# Reading a minibinder's interface with an RNA methyltransferase

The target is an RNA methyltransferase from the Terrabacteria group, or possibly one domain of it. Its site combines nonpolar side chains on strands with neighboring loops and several arginines.

Target sequence: MSYDEQLAARVRELVSGEPDLSEQRMFGGLAFLVAGNMAVAAIGQGGLMVRVDPEQLDAILAAGARAMEMRGREMRGWVVLDGNALRGQHELASWVELGIARARSLPGKP

Starting binder, 91 residues: MEEKVREFISLFERFLRRIESDGSGEISEESMDIFLEASFVMGEIVRNPEGLRELKRRASPELIRRFLELLREVNEDFPEDRARLEETFFN

Structure prediction before any mutation:
């Protein structure tokens, strides 16, 4: 199993009415895209990657998200939520809406 | 499947060049999009036995090792996809 299927089902329920939504498997996760831009992804151990506006990053981290880093370098525009932060559907919905809003703000991809 | 493998190698090598040439303490959103697209393509490759064979023919073990190393910082607990690459390249 390459991603958390229960989390993915919960996300799918939340985005079911979203126009131009697609799903795509990735290495180690299941991505949800809006017009070709990745908005969120269900990854391992109930984690959720969320695309965010980089200008809002400090506030998002203060709200409980974890910055994504690679080789000690911060990945601008992305955060991770651990499963504990996503226990309730309302909490999950808030984070998913944030990712959807960011992805929709970007130019669509072919 | 040959086209997908070439695409992964091109995307991931481009990502590596971008992060190596950029001395900042951050990885740009554009660079991250390249890495994520490479991850989409790799996901298709590793779930297809012909894809794994073609990947073995065309990609160096060093390139695959770097890909796996970078993913550990994001997603350490997806052993199935990781194991497919490791068995293909490193036994």
């Amino acid at each position: 199993m390459s991603y958390d299927e229960q989390l993915a089902a919960r996300v799918r329920e939340l985005v079911s009415g979203e126009p131009d939504l697609s799903e795509q498997r990735m290495f180690g996760g299941l991505a949800f895209l809006v017009a070709g831009n990745m908005a969120v992804a269900a990854i391992g151990q109930g984690g959720l990657m969320v695309r965010v506006d980089p200008e809002q990053l400090d506030a998002i981290l203060a709200a409980g998200a974890r910055a994504m880093e690679m080789r000690g370098r911060e990945m601008r525009g992305w955060v991770v939520l651990d499963g504990n932060a996503l226990r309730g559907q309302h909490e999950l919905a808030s984070w998913v809406e944030l990712g959807i809003a960011r992805a929709r703000s970007l130019p669509g991809k072919p | 499947m040959e086209e997908k493998v070439r695409e992964f190698i091109s995307l991931f090598e481009r990502f590596l060049r971008r992060i190596e040439s950029d001395g900042s303490g951050e990885i740009s959103e554009e660079s991250m999009d390249i890495f994520l697209e490479a991850s989409f393509v790799m996901g298709e490759i590793v779930r297809n036995p012909e894809g794994l064979r073609e990947l073995k023919r065309r990609a160096s073990p060093e390139l695959i090792r770097r890909f796996l190393e970078l993913l550990r910082e994001v997603n350490e607990d997806f052993p199935e996809d990781r194991a497919r690459l490791e068995e293909t390249f490193f036994n």

All structures and outcomes here are computed predictions, untested by experiment. Each design changes the binder and is compared with the template, the best design so far.

## Around the target's F27 loop

Q: Binder N75 hydrogen-bonds to the backbone of target G28 and G44, while binder D81 bonds to G28 and touches target F27. What does N75->M/D81->I do to binding?

A: It impairs predicted binding. The methionine rests on target M26 and G28, the isoleucine on F27. Losing the hydrogen bonds probably hurts, though neither change is tested alone.

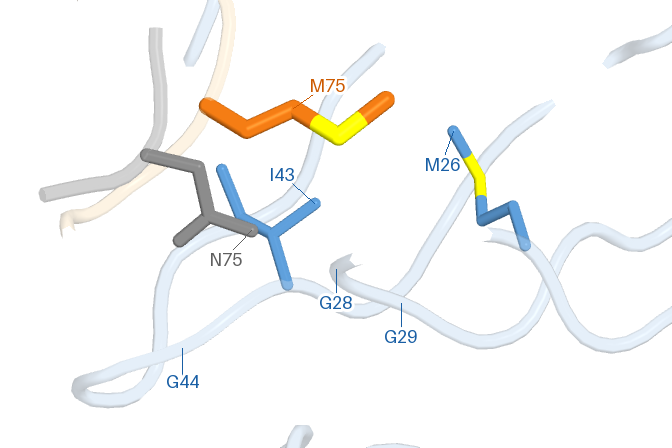
N75->M near target M26, G28 and G44, with the old side chain gray, the new one orange and target residues blue. In every panel, a dashed line is a polar contact in that particular model; the text follows the consensus of the predictions, so the two can differ.

Q: Binder loop residue F78 only grazes target G28. Would dropping F78->S mean missing a better binder?

A: Yes, it is predicted to bind far better and becomes the template. Serine settles against target F27, and binder S39 gains a hydrogen bond to that residue's backbone. Removing the bulky ring may let the binder seat more closely.

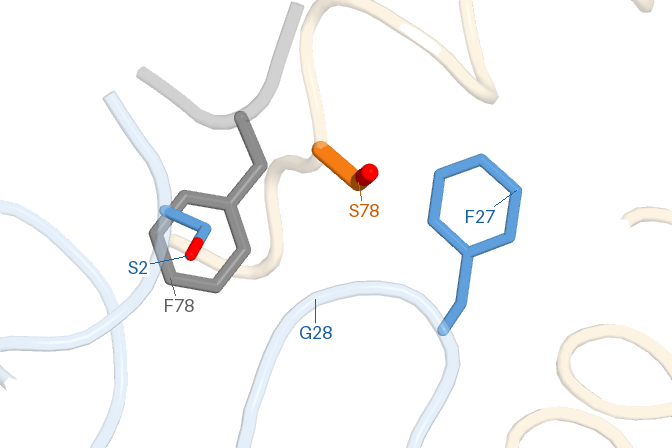
F78->S near target S2, F27 and G28, with the old binder laid onto the new pose.

Q: Binder F40 lies across target Q24, R25, M26, A31 and L33, and binder E76 touches target M26 and G28. Does binding drop with F40->Y/E76->M?

A: No, predicted binding holds steady, and the template stays. Tyrosine keeps all but the R25 contact, while methionine meets target M26 and I43, apparently an even trade.

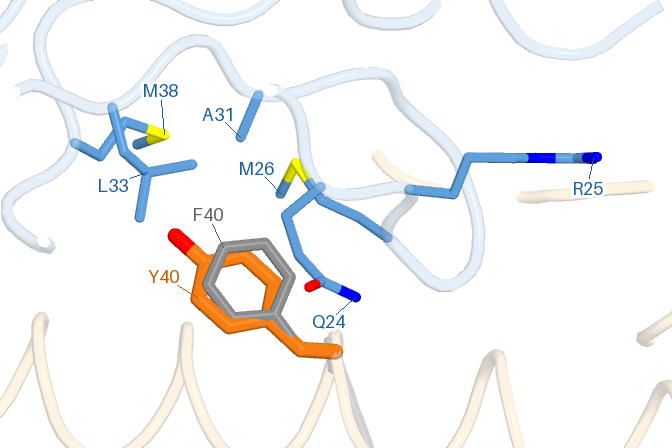
F40->Y among target Q24, M26, A31 and L33.

Q: Binder D22 makes a backbone hydrogen bond with target R73, and binder E76 lies against target M26 and G28. Is D22->N/E76->V predicted to strengthen or weaken binding?

A: To weaken it greatly. Asparagine scarcely reaches R73, and valine leaves M26 while gaining target I43 and M49. Hydrogen bonds to target E74 and F27 also disappear, suggesting that both regions are disturbed.

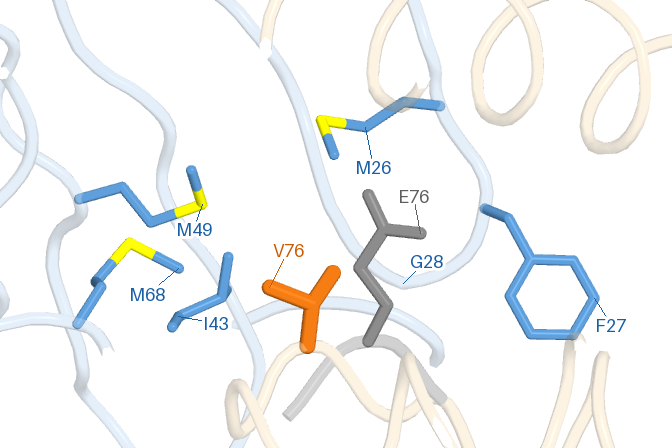
E76->V near target M26, G28, I43 and M49.

Q: Binder L68, in helix 4, only brushes target F27. Does L68->H impair binding?

A: Yes, predicted binding suffers badly. Histidine finds no lasting contact, and binder N75 and E76 lose contacts too. The leucine may support the binder's own packing around F27, a job ill suited to a polar ring.

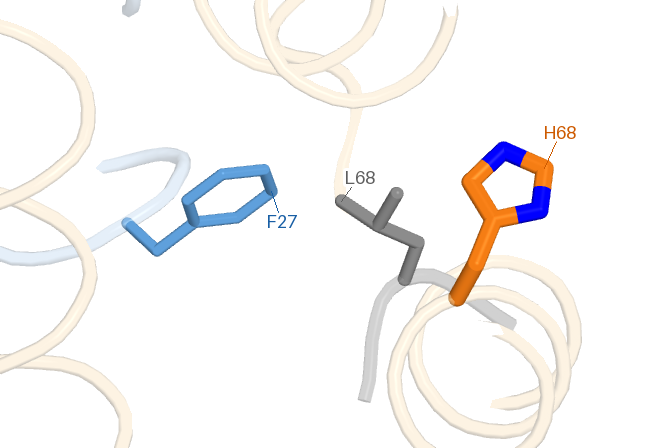
L68->H beside target F27.

## The target's F27 and M70 regions

Q: Binder F67 presses on target F27, and binder E73 hydrogen-bonds to the backbone of target R71. How does F67->E/E73->K affect binding?

A: It severely impairs modelled binding. The glutamate loses F27, while the lysine touches target M70 without making the hydrogen bond. Charge in a nonpolar pocket and a positive group near arginine are both plausible costs.

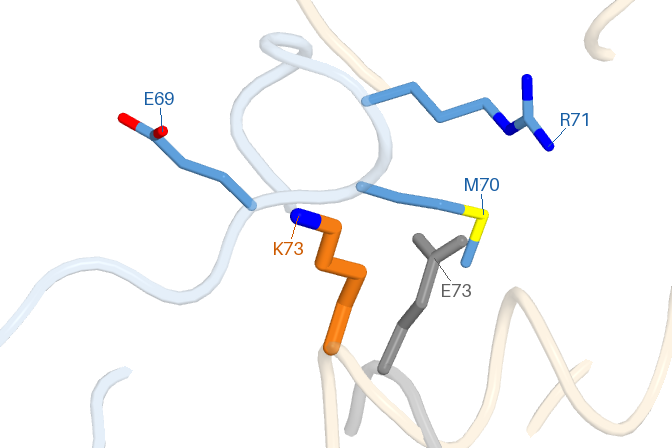
E73->K near target E69, M70 and R71.

Q: Binder L71 touches target F27, and binder E76 touches target M26 and G28. Would we miss a better binder by setting L71->S/E76->L aside?

A: No, predicted binding is about the same. Serine still reaches F27, and leucine meets target M26 and I43. Both changes could be neutral, or one could offset the other.

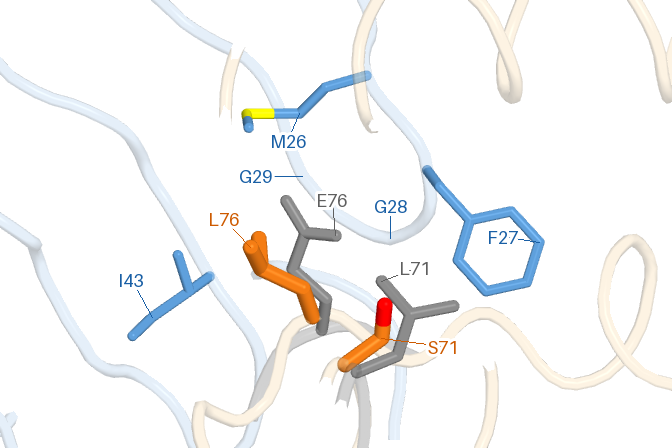
L71->S/E76->L around target M26, F27 and I43.

Q: Binder I27 nestles among target M70, R73 and M75, while binder P79 skims target S2. Does binding fall with I27->A/P79->R?

A: Yes, steeply in the prediction. Alanine preserves the backbone bonds to target E74 and R76 but packs only against M75, and the arginine finds no steady partner. Backbone pairing seems to need nonpolar bulk beside it, although losing proline may also matter.

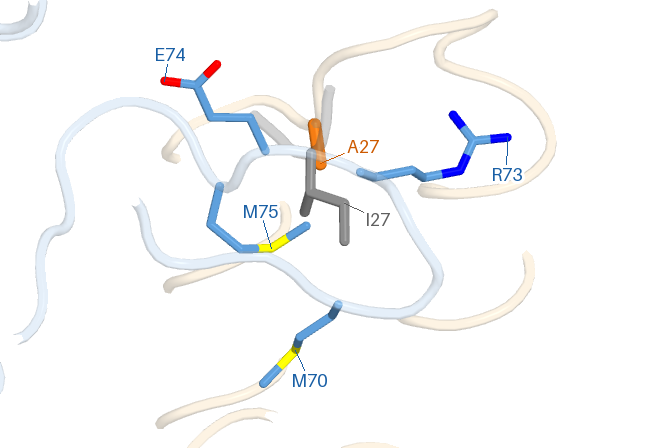
I27->A among target M70, R73, E74 and M75.

Q: Binder G43, in helix 2, makes glancing contact with target M26 and F27. Should we expect G43->V to strengthen or weaken binding?

A: Expect much weaker binding. Valine touches target R25, M26 and F27, but the backbone bond between binder S39 and target F27 is lost. The added bulk probably wedges the helix away, so new contacts need not be gains.

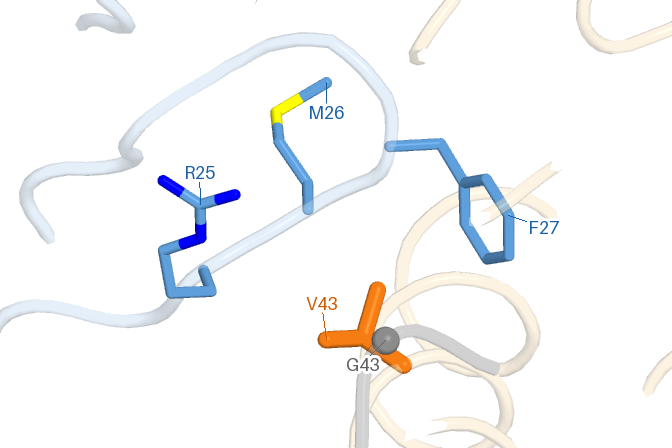
G43->V beside target R25, M26 and F27.

Q: Binder L85, in helix 5, leans on target F27. Does L85->S harm binding?

A: Yes, computed binding weakens. Serine only just reaches target M1 and F27, and likely leaves the aromatic ring less well covered.

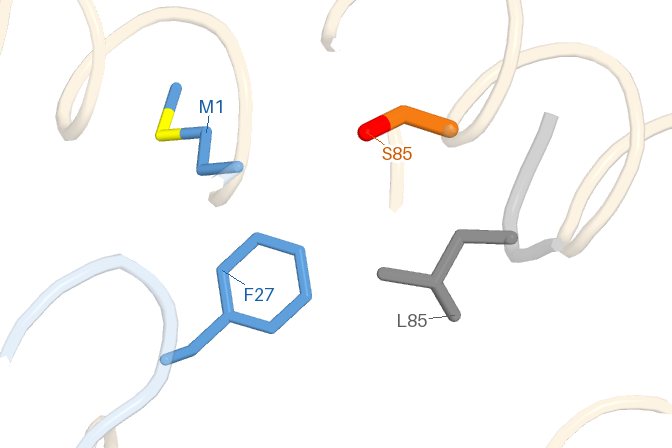
L85->S near target M1 and F27, with the old binder laid onto the new pose.

## Target arginines and exposed backbone

Q: Binder R47 lies against target R25 and hydrogen-bonds to the backbone of target M26 and F27. Binder E69 has no stable target contact. What does R47->H/E69->D do?

A: It lowers predicted binding. Histidine hydrogen-bonds to R25 but gives up both backbone bonds. Those may be worth more than relief from neighboring positive charges, though E69->D could contribute.

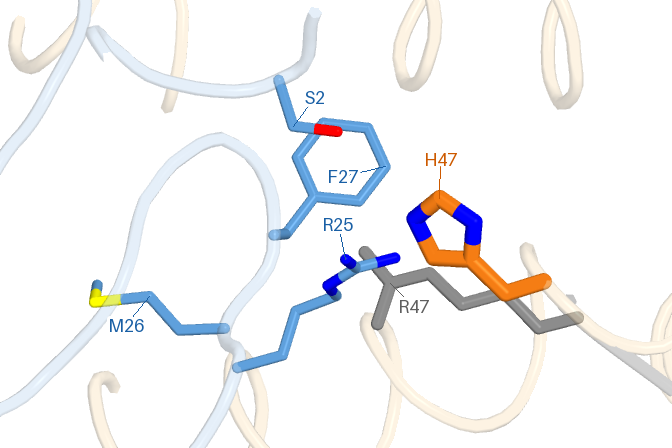
R47->H near target R25, M26 and F27.

Q: Binder E26 forms a salt bridge with target R76 and a backbone hydrogen bond with target R73. Would discarding E26->D cost us a better binder?

A: No, predicted binding declines. Aspartate loses both interactions yet stays near the negative target E74. One carbon shorter, it seems unable to place the same charge usefully.

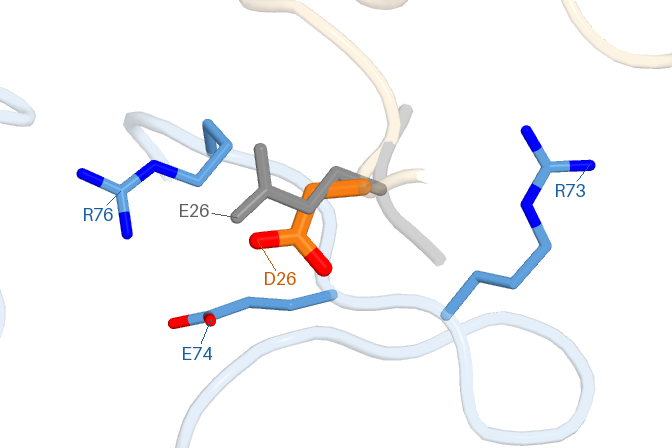
E26->D beside target R73, E74 and R76.

Q: Binder S39 hydrogen-bonds to the backbone of target F27, and binder E73 to that of target R71. Does binding drop with S39->N/E73->P?

A: Yes, it is predicted to drop. Asparagine keeps the F27 bonds and adds contact with target M26, while proline loses R71. Proline may also distort helix 4, but the pair leaves the blame unsettled.

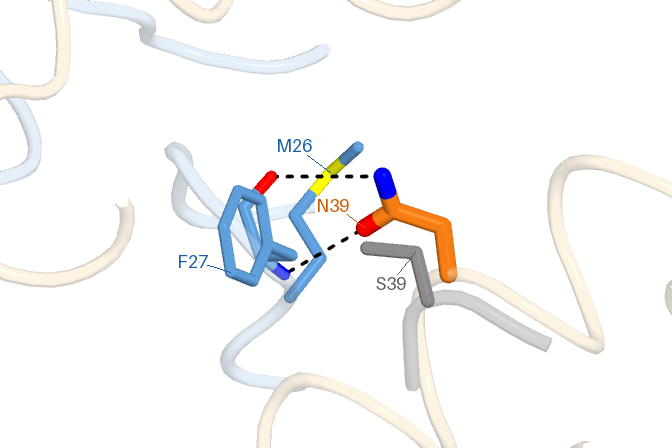
S39->N beside target M26 and F27.

## The surface around target M26 and G28

Q: Binder E76 rests on target M26 and G28, and binder D81 on target F27. Is E76->L/D81->N predicted to strengthen or weaken binding?

A: To strengthen it, and both changes join the template. Leucine contacts target M26, I43 and M49 and pairs its backbone with G28, while asparagine hydrogen-bonds to the F27 backbone. Each plausibly suits its surroundings, but E76->L brings no net gain alongside L71->S, so leucine cannot take the credit alone.

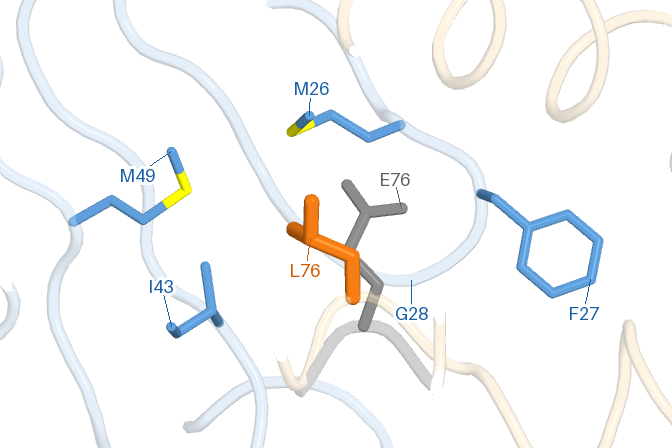
E76->L among target M26, G28, I43 and M49.

Q: Binder S78 sits against target F27. Does S78->A impair binding?

A: No, predicted binding is left intact, and the template keeps serine. Alanine only brushes target S2, F27 and G28, which suggests that smallness matters more here than the hydroxyl.

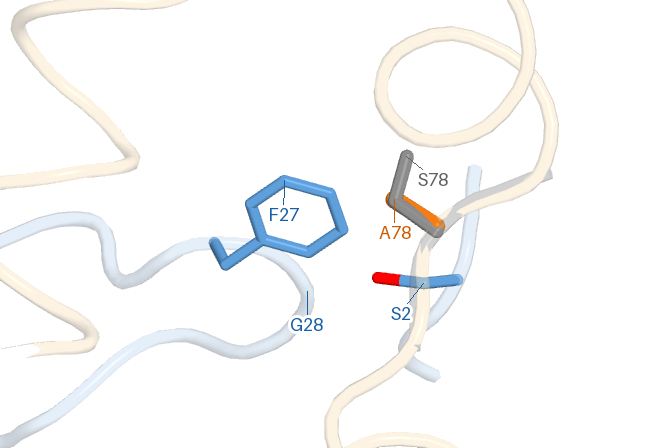
S78->A near target S2, F27 and G28.

Q: Binder S24 makes a backbone hydrogen bond with target R73, and binder L36 contacts target M26, M38, M49 and W78. What is the effect of S24->W/L36->W?

A: Modelled binding is essentially unchanged, and neither change is kept. Binder W24 has no steady contact, while binder W36 retains leucine's partners and adds target M75. This nonpolar patch apparently has room for a larger ring.

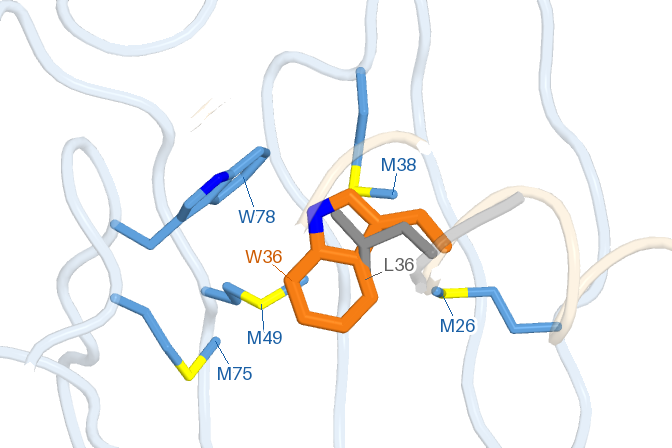
L36->W among target M26, M38, M49, M75 and W78.

Q: Return to binder S78 and its contact with target F27. Would leaving out S78->I mean overlooking a better binder?

A: No, predicted binding falls sharply. Isoleucine meets target S2 and G28 instead, and binder R47 loses its bond to the target M26 backbone. With serine and alanine far ahead of both phenylalanine and isoleucine, crowding is the likely cause.

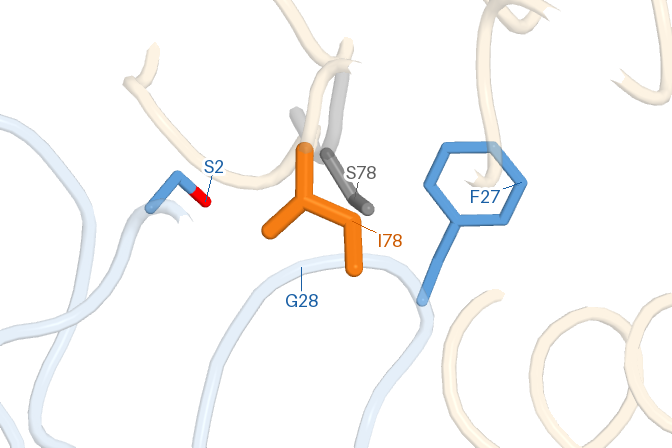
S78->I near target S2, F27 and G28.

Q: Binder S39 hydrogen-bonds to target F27, and binder L76 covers target M26, I43 and M49. Does binding slip with S39->M/L76->W?

A: Yes, computed binding drops. Methionine loses serine's side-chain bond. Tryptophan extends to target M68, while binder L36 loses target M26 and M49. The larger residues may be displacing a useful neighbor.

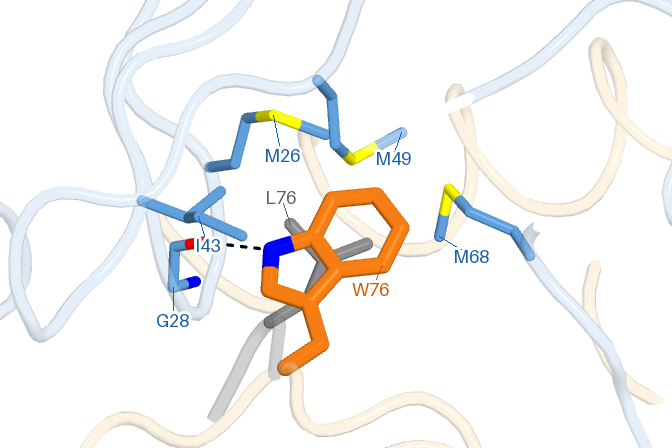
L76->W among target M26, I43, M49 and M68.

Q: Binder R47 and N81 hydrogen-bond to the backbone of target M26 and F27, respectively. Should R47->E/N81->D strengthen or weaken binding?

A: It is predicted to weaken it greatly. Both acids form salt bridges with target R25, but those two backbone bonds vanish, as do bonds from binder S39 and L76. Charge pairing apparently cannot repay the disrupted network.

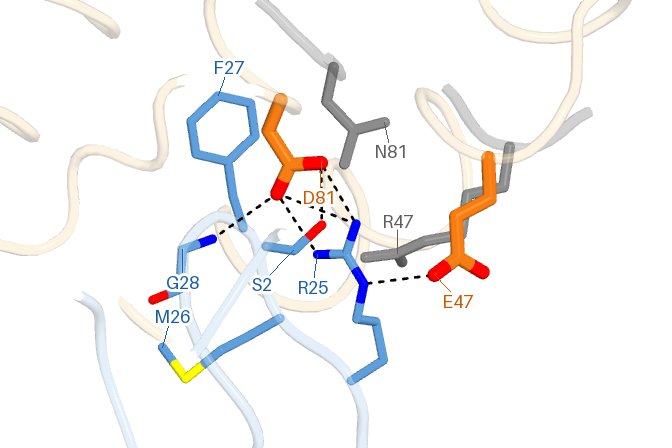
R47->E/N81->D around target R25, M26, F27 and G28.

## The whole interface

The best design carries E76->L/F78->S/D81->N and is predicted to bind far better than the starting binder.

Its sequence: MEEKVREFISLFERFLRRIESDGSGEISEESMDIFLEASFVMGEIVRNPEGLRELKRRASPELIRRFLELLREVNLDSPENRARLEETFFN

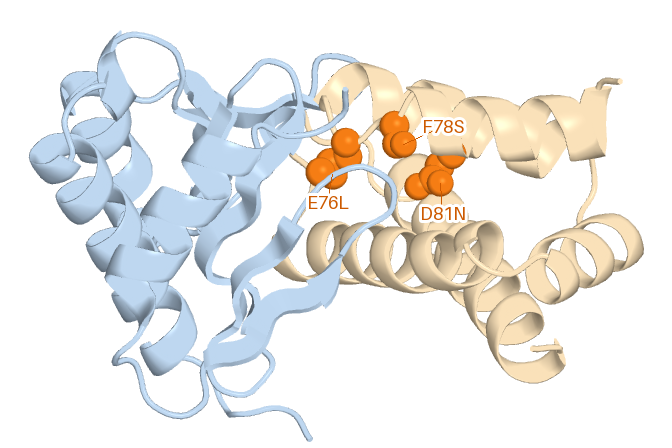
The final complex, with the target pale blue, the binder pale orange and side chains that differ from the start as orange spheres.

What does this target want? The predictions favor a nonpolar pocket around target F27, lined by binder F67, L68 and L85, with little bulk nearby: glycine at binder position 43 and serine or alanine at 78. They also favor hydrogen bonds to that target loop's backbone from binder S39, R47 and N81, although the evidence there comes from paired changes.

Nonpolar binder residues L36, F40 and L76 cover the surface around target M26. Across the site, the favored arrangement has binder I27 supplying both bulk and backbone pairing, and binder E26 long enough to form a salt bridge with target R76.

The predictions argue against polar replacements at binder positions 68 and 85, bulky side chains at 43 and 78, a shorter acid at 26, and giving up backbone hydrogen bonds for salt bridges with target R25.